Researcher: The target is a peptidase A2 domain-containing protein from Methanosarcinales, possibly just one domain of it. Its sequence is: MGRLYRAIEVASGDRHAYTVGFIDTGADKSVMSRRLADSMGMELKGRIEMVSASGHLIVGQQAEVGVRTLADDMTADIEIGVTDELFDDEIDENGVEVIIGLDFLEEVNMKIEFR

The binder is a nanobody, which starts as: EVQLVESGGGVVQPGGSLRLSCAASGFDIRYYVLYWYRQAAGIERELIARINPIGLTSYVDSVKGRFTISRDNSENTMYLQMNSLRAEDTGLYYCAAKSFVDGSDEGTKYWGQGTLVTVSS

Predicted complex (target, then binder):
């Protein structure tokens, strides 16, 4: 089973960035790295609890973003979690700064094929 | 049609500096994750630096603080500034680019042919 990636645009207000999203159908909520949120100057708010795939509780903040997949132009506005705990600081071949979960995938009705 | 061409390699003394360039043609680097790899004799090719489309960077520990990856989307070129060079930095340096814009799940990756860096007294 291979990992699934998508080139995406993330937008907040009049700011936007292009990055790589990892599709995680096991995640109920999408998250972005704190590094990306800071680089875009995003306003973070609230407190949210998230659960990793291993069941570990992660506490983060939230932000409102637009997310668009570049290949197929699927777009949704979501309230995305912001944390660095799910993102590795070490070199990562695919440069992932966003984990795309079911909140986005179900909103845009994205079909996913595994190999 | 698609090419990545490295330049700027050469011979330098320990403690010296070099700037590598990677010029792309046949595609627009704006949407690509860009990479530098290096390969010393007898060792597997190693990813050493990465820069994503927004300019966020990552490095292996052995080059942090000494090497800087950068991109110039208007020139369709990326760079590696290498400072405080050491003998163990000797090797063949490759640039690479990867994108997921075409909708492929695994992405499409292109490689350069490499430029040689030799650090010796």
């Amino acid at each position: 089973m291979g990992r699934l990636y998508r080139a995406i645009e993330v937008a907040s207000g009049d700011r936007h960035a292009y990055t790589v999203g990892f599709i995680d159908t096991g995640a109920d909520k999408s998250v972005m790295s704190r590094r990306l949120a800071d680089s875009m100057g995003m306003e973070l708010k609230g407190r949210i609890e998230m659960v990793s795939a291993s069941g570990h509780l992660i506490v983060g903040q939230q932000a409102e973003v637009g997310v668009r997949t570049l290949a197929d132009d699927m777009t949704a506005d979501i309230e995305i979690g912001v944390t660095d705990e799910l993102f590795d600081d070490e070199i990562d071949e695919n440069g992932v700064e966003v984990i795309i979960g079911l909140d986005f995938l179900e909103e845009v009705n994205m079909k996913i094929e595994f190999r | 049609e698609v090419q990545l061409v490295e330049s700027g390699g050469g011979v330098v003394q320990p403690g010296g500096s070099l700037r590598l360039s990677c010029a792309a043609s046949g595609f627009d680097i704006r949407y690509y994750v860009l990479y530098w790899y290096r390969q010393a004799a007898g060792i597997e090719r190693e990813l050493i630096a990465r820069i994503n489309p927004i300019g966020l960077t990552s490095y292996v520990d052995s080059v942090k603080g000494r090497f800087t990856i950068s991109r110039d989307n208007s020139e369709n070129t990326m760079y590696l500034q290498m400072n405080s060079l050491r003998a163990e930095d000797t090797g063949l340096y490759y640039c690479a680019a990867k994108s997921f814009v075409d909708g492929s799940d695994e992405g499409t990756k292109y490689w350069g042919q490499g430029t040689l860096v030799t650090v010796s007294s």

What is the site like?

Modeller: It spans strands carrying target Tyr5 to Ala7 and Tyr18 to Val20, a helix with Arg35 and Leu36, and an acidic loop from Asp89 to Glu97. The nanobody meets it mainly through its binding loops, CDR1, CDR2 and CDR3. Numbering is sequential along each chain, with no antibody scheme. Every effect rests on how a predicted interface is rated, so structures and outcomes alike are computed, not measured.

Researcher: Take each mutant against the incumbent, the best design so far. What does Leu56Trp do in CDR2?

Modeller: Predicted binding is essentially unchanged, so the starting design stays. Leucine lies against target Arg35, Leu36 and Glu97, and tryptophan gives up Leu36. Binder Asn52 gains hydrogen bonds to target Gly95 and Glu97, while binder Thr57 loses its backbone bond to Arg35. The gains and losses may cancel.

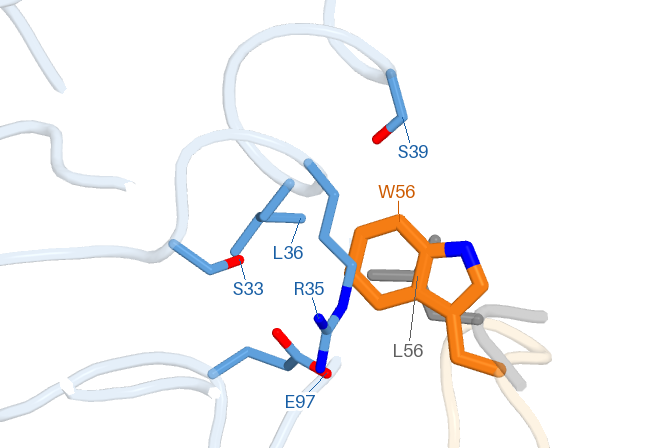
Leu56Trp beside target Arg35, Leu36 and Glu97, with the old side chain gray, the new one orange and target residues blue. Here and below, any dashes link polar atoms that lie close in one sampled model; the text counts only contacts that most of the models share.

Researcher: And Leu56Phe?

Modeller: Computed binding goes up, making this the incumbent. Phenylalanine keeps all of leucine's partners, perhaps fitting the helix better than bulkier tryptophan. Elsewhere, binder Arg30 reaches target Tyr18 and binder Tyr31 reaches target Leu70. The bond to target Gly95 appears and the Thr57 bond disappears, as with tryptophan, so that exchange alone is unlikely to explain the gain.

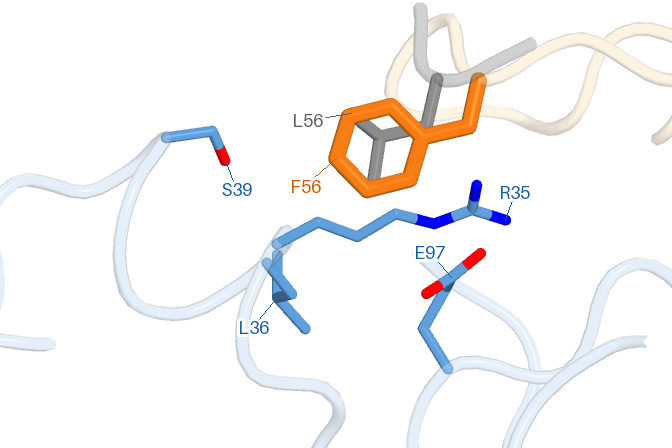
Leu56Phe with target Arg35, Leu36, Ser39 and Glu97.

Researcher: What happens with Phe100Pro in CDR3?

Modeller: It scores far below the incumbent. The phenylalanine ring nestles among target Tyr5, Arg6, Ala7, Val20 and Asn94, spanning the strands and the acidic loop. The mutant cannot be placed reliably on the target. Proline probably leaves that space unfilled, and it may also distort the CDR3 backbone.

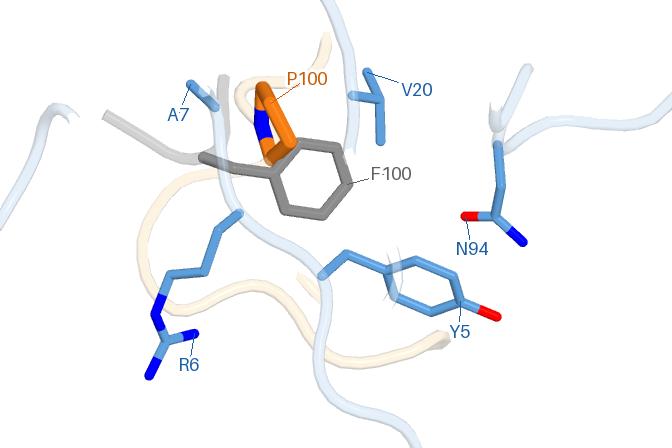
Phe100Pro among target Tyr5, Arg6, Ala7, Val20 and Asn94.

Researcher: How does Phe56Ile compare?

Modeller: It scores about level, and Phe56 stays. Isoleucine retains target Arg35 but no longer reaches Leu36 or Glu97. An aromatic ring therefore seems optional here, and the contacts do not explain why isoleucine matches phenylalanine when leucine does not.

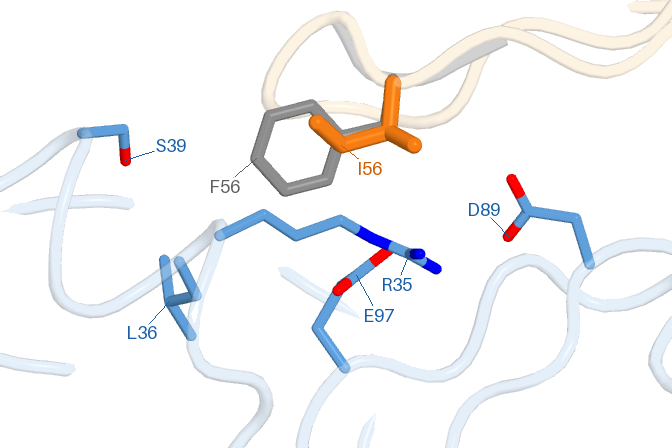
Phe56Ile near target Arg35, Leu36 and Glu97.

Researcher: What about Ile54Phe+Phe56Ile, both in CDR2?

Modeller: Predicted binding is sharply reduced. In the incumbent, both residues touch target Leu36 and Glu97, whereas the mutant has no dependable bound arrangement. Since Phe56Ile alone is tolerated, suspicion falls on a ring too bulky for position 54, at least alongside Ile56.

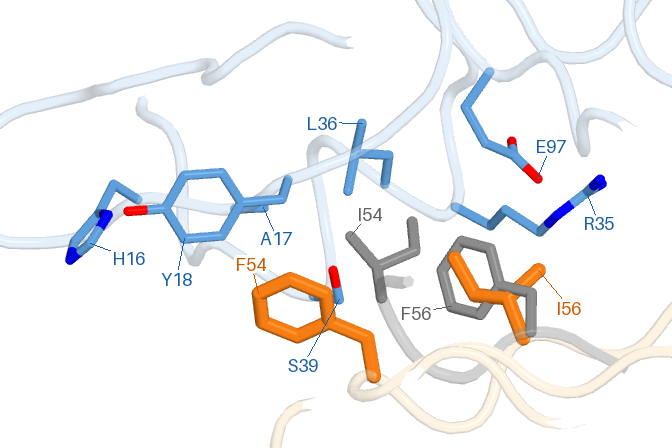
Ile54Phe+Phe56Ile with target Tyr18, Arg35, Leu36 and Glu97.

Researcher: And Arg50Ile+Phe100Val, across CDR2 and CDR3?

Modeller: That is a much poorer predicted binder, whose position on the target is uncertain. Binder Arg50 hydrogen-bonds to the backbone of target Asp92 and rests against Glu93 and Gly95. Isoleucine's side chain cannot make that bond, and valine is much smaller than the ring it replaces. Either replacement, or both, could be responsible.

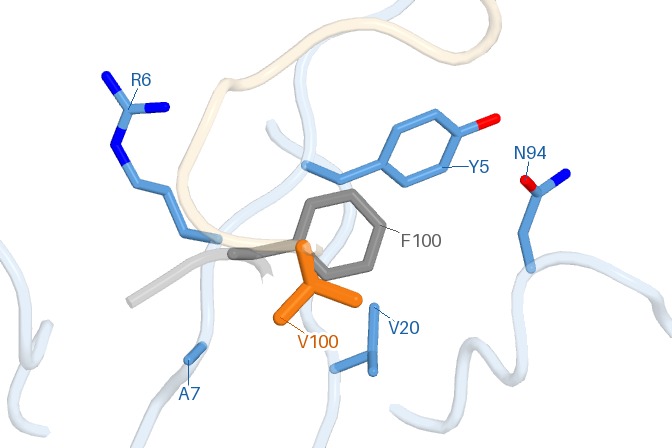
Phe100Val with target Tyr5, Arg6, Ala7, Val20 and Asn94.

Researcher: What does Ile54Leu do?

Modeller: Computed binding holds steady, and the incumbent remains. Leucine keeps target Leu36 and Glu97 and adds Thr19. Binder Ser58 picks up target Ile91, while binder Pro53 loses target Tyr18. Rearranging a hydrophobic side chain of the same size seems to matter little here.

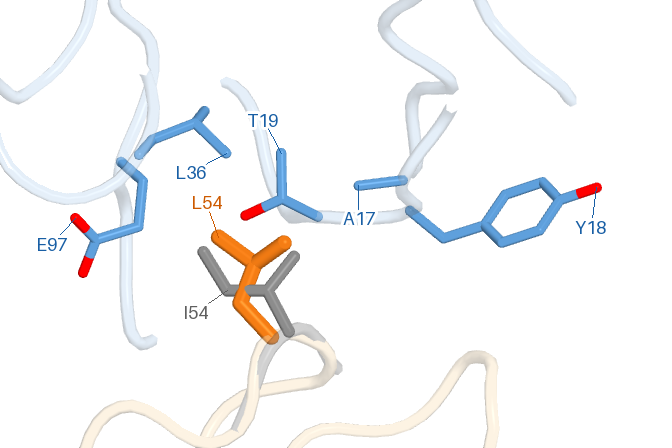
Ile54Leu beside target Tyr18, Thr19, Leu36 and Glu97.

Researcher: And Tyr59Asn, further along CDR2?

Modeller: Predicted binding is about the same, so Tyr59 stays. The tyrosine only grazes target Glu90, and asparagine finds no consistent partner, which suggests a peripheral position.

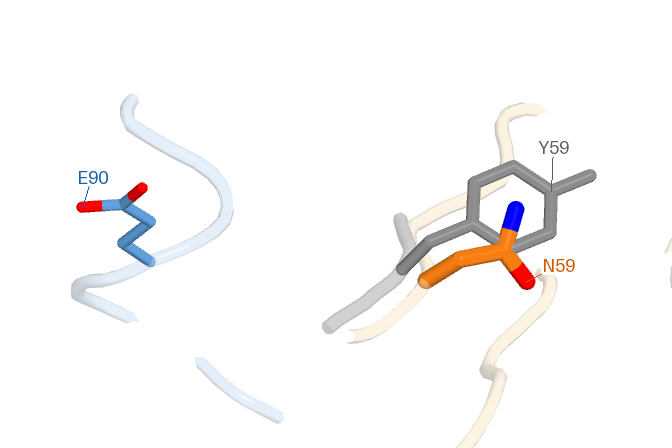
Tyr59Asn with target Glu90.

Researcher: How does Ile54Ala+Val101Leu fare?

Modeller: It scores above the incumbent, and both replacements carry forward. Ala54 trades contact with target Leu36 and Glu97 for a backbone-to-backbone hydrogen bond with Tyr18, perhaps because a small side chain lets CDR2 approach the strand. In CDR3, Val101 merely brushes target Ala7 and Ala71, whereas the longer leucine reaches hydrophobic Leu70. Binder Glu106 also bonds to the backbone of target Arg3, and binder Ser58 meets target Ile91, though binder Asp105 loses its salt bridge to target Arg6. Neither replacement can be credited alone.

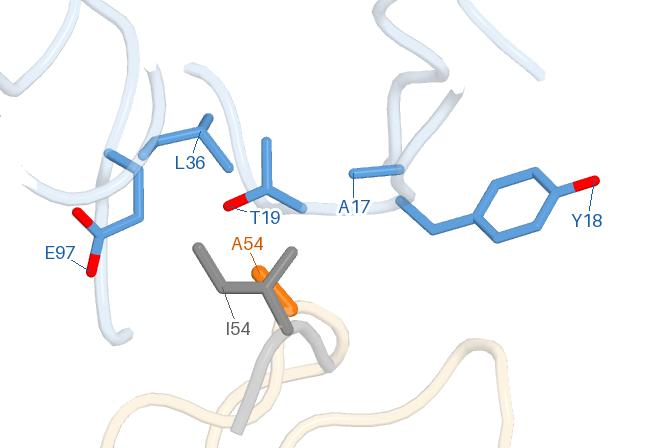
Ile54Ala with target Tyr18, Thr19, Leu36 and Glu97.

Researcher: What about Ser58Met in CDR2?

Modeller: Predicted binding is improved, and this becomes the incumbent. Serine hydrogen-bonds to the backbone of target Asp89 and Ile91. Methionine gives up those bonds and lies against Asp89, while binder Leu47 loses touch with Ile91. Binder Arg50 gains a salt bridge to Asp89, so the benefit may be indirect, through better charge pairing with the acidic loop.

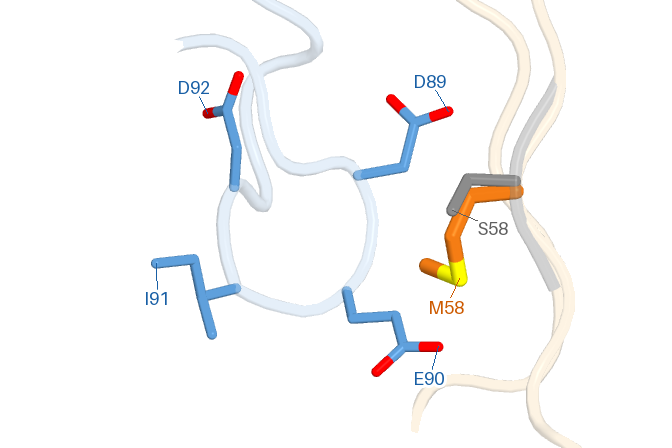
Ser58Met beside target Asp89, Glu90, Ile91 and Asp92.

Researcher: And Lys98Leu in CDR3?

Modeller: Computed binding hardly moves, and Lys98 is retained. Lysine hydrogen-bonds to target Asn94, which leucine only skims. That bond appears dispensable, possibly because it barely repays the cost of taking a charged group away from water.

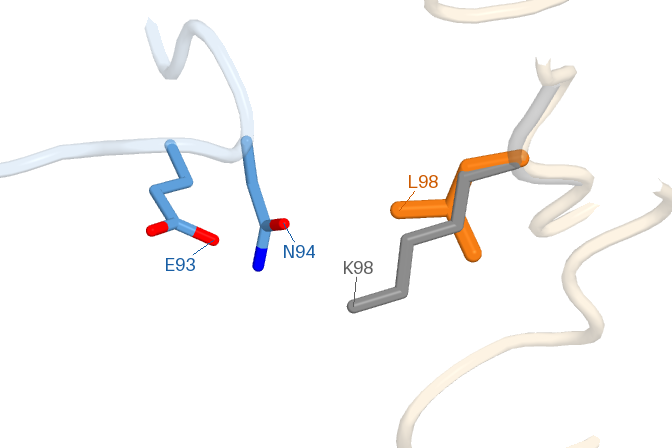
Lys98Leu near target Glu93 and Asn94.

Researcher: What does Tyr31Trp do in CDR1?

Modeller: Computed binding goes down. Tyrosine touches both target Tyr18 and Leu70, but tryptophan keeps only Tyr18. The larger ring system may be unable to settle where it reaches both.

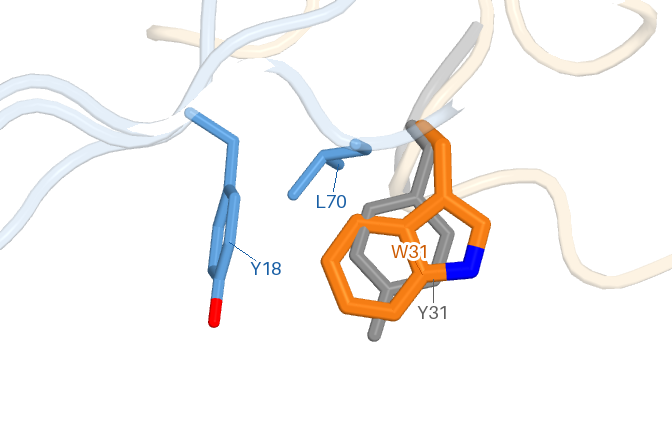
Tyr31Trp with target Tyr18 and Leu70.

Researcher: How about Lys98Arg?

Modeller: It is on a par with the incumbent and is not adopted. Arginine keeps the bond to target Asn94 and adds a salt bridge to Glu93, while binder Tyr35 also bonds to Asn94. With leucine, lysine and arginine all similar, extra polar contacts here seem to buy little.

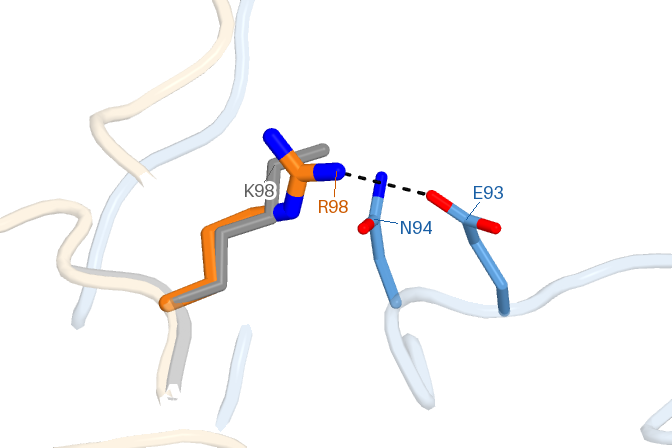
Lys98Arg near target Glu93 and Asn94.

Researcher: And Asn52Tyr+Lys109Arg, in CDR2 and CDR3?

Modeller: This mutant is a poorer predicted binder. Asn52 hydrogen-bonds to target Glu97 and the Gly95 backbone. Tyrosine bonds instead to the backbone of target Asp92, while binder Arg50 loses its own bond there and its salt bridge to Asp89. Arg109 preserves lysine's bridge to target Glu93, and binder Asp105 regains its bridge to target Arg6. Tyrosine displacing Arg50 is a plausible cause, though neither replacement is seen alone.

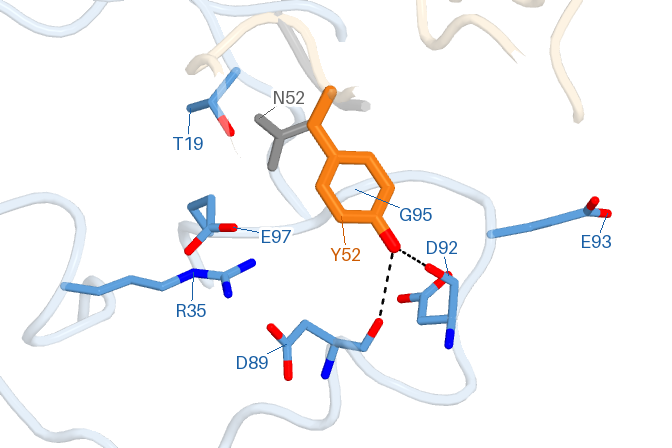
Asn52Tyr with target Asp89, Asp92, Gly95 and Glu97.

Researcher: What happens with Arg50Gln+Asn52Ser?

Modeller: Predicted binding is reduced. Glutamine keeps the bond to target Asp92 and avoids arginine's like-charge encounter with target Arg35, but cannot form the Asp89 salt bridge. Serine loses asparagine's hydrogen bonds and scarcely reaches target Gly95. Binder Met58 also leaves Asp89. A looser hold on the acidic loop probably explains the drop, with each replacement's share unknown.

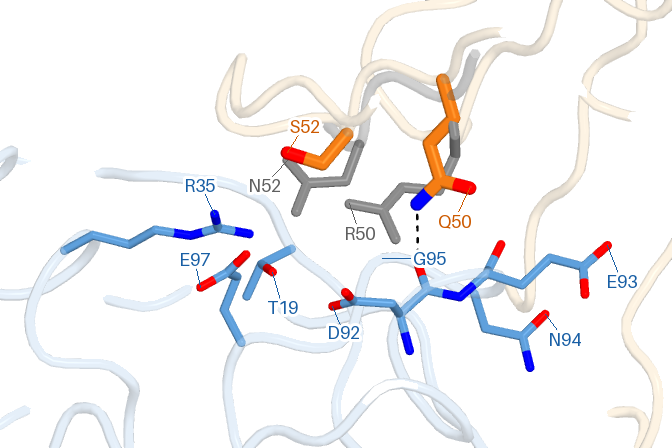
Arg50Gln+Asn52Ser with target Arg35, Asp92, Gly95 and Glu97.

Researcher: And Pro53Ala in CDR2?

Modeller: Predicted binding is effectively unchanged, so Pro53 stays. Proline lies along target Tyr18, Thr19 and Val20, while alanine keeps just Tyr18. Neither the rigid ring nor its wider contact seems essential.

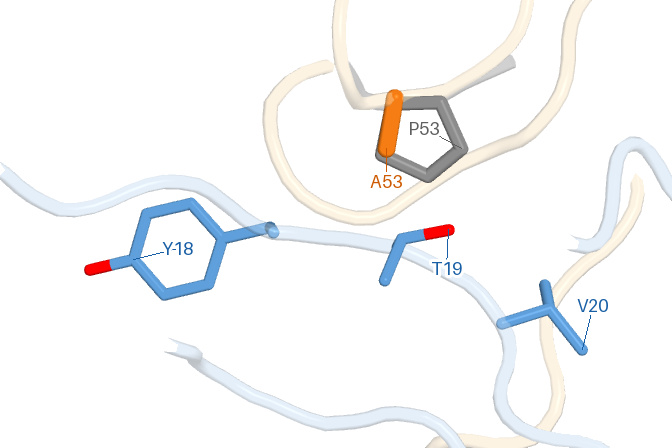
Pro53Ala beside target Tyr18, Thr19 and Val20.

Researcher: Which design is best overall?

Modeller: The one carrying Ile54Ala+Leu56Phe+Ser58Met+Val101Leu. It scores far above the start, and its interface is predicted with confidence. Its sequence is: EVQLVESGGGVVQPGGSLRLSCAASGFDIRYYVLYWYRQAAGIERELIARINPAGFTMYVDSVKGRFTISRDNSENTMYLQMNSLRAEDTGLYYCAAKSFLDGSDEGTKYWGQGTLVTVSS

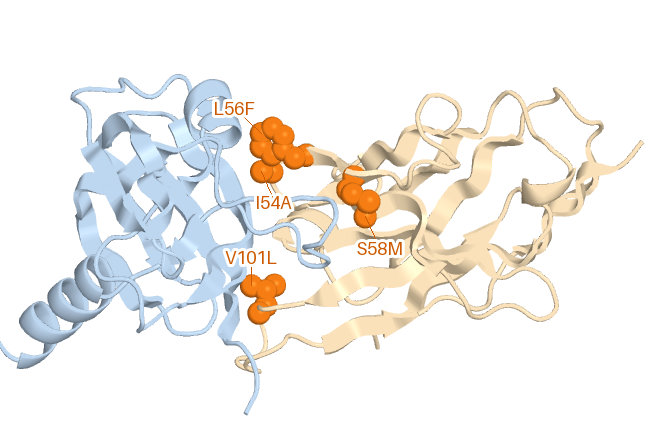
The whole final complex, with the target pale blue, the binder pale orange and side chains that differ from the start as orange spheres.

Researcher: So what does this target want from a binder?

Modeller: The predictions favor well-fitted hydrophobic groups over the strands and around target Leu70: phenylalanine at binder position 100, tyrosine at 31, and leucine at 101 together with a small alanine at 54, whose backbone pairs with target Tyr18. Against the helix, position 56 suits phenylalanine, with isoleucine about as good.

At the acidic loop, they favor a positive Arg50 and a compact, hydrogen-bonding Asn52 on the binder, with Met58 alongside. Binder Tyr35 and Lys109 also engage target Glu93, though their individual worth is untested. Positions 53, 59 and 98 tolerate the replacements tried.

They argue against proline at 100, tryptophan at 31, and the combinations that put a bulky ring at 52 or 54 or remove Arg50. Added bulk or extra hydrogen bonds do not by themselves improve predicted binding, so each side chain is best judged by its fit and by what it lets its neighbors reach.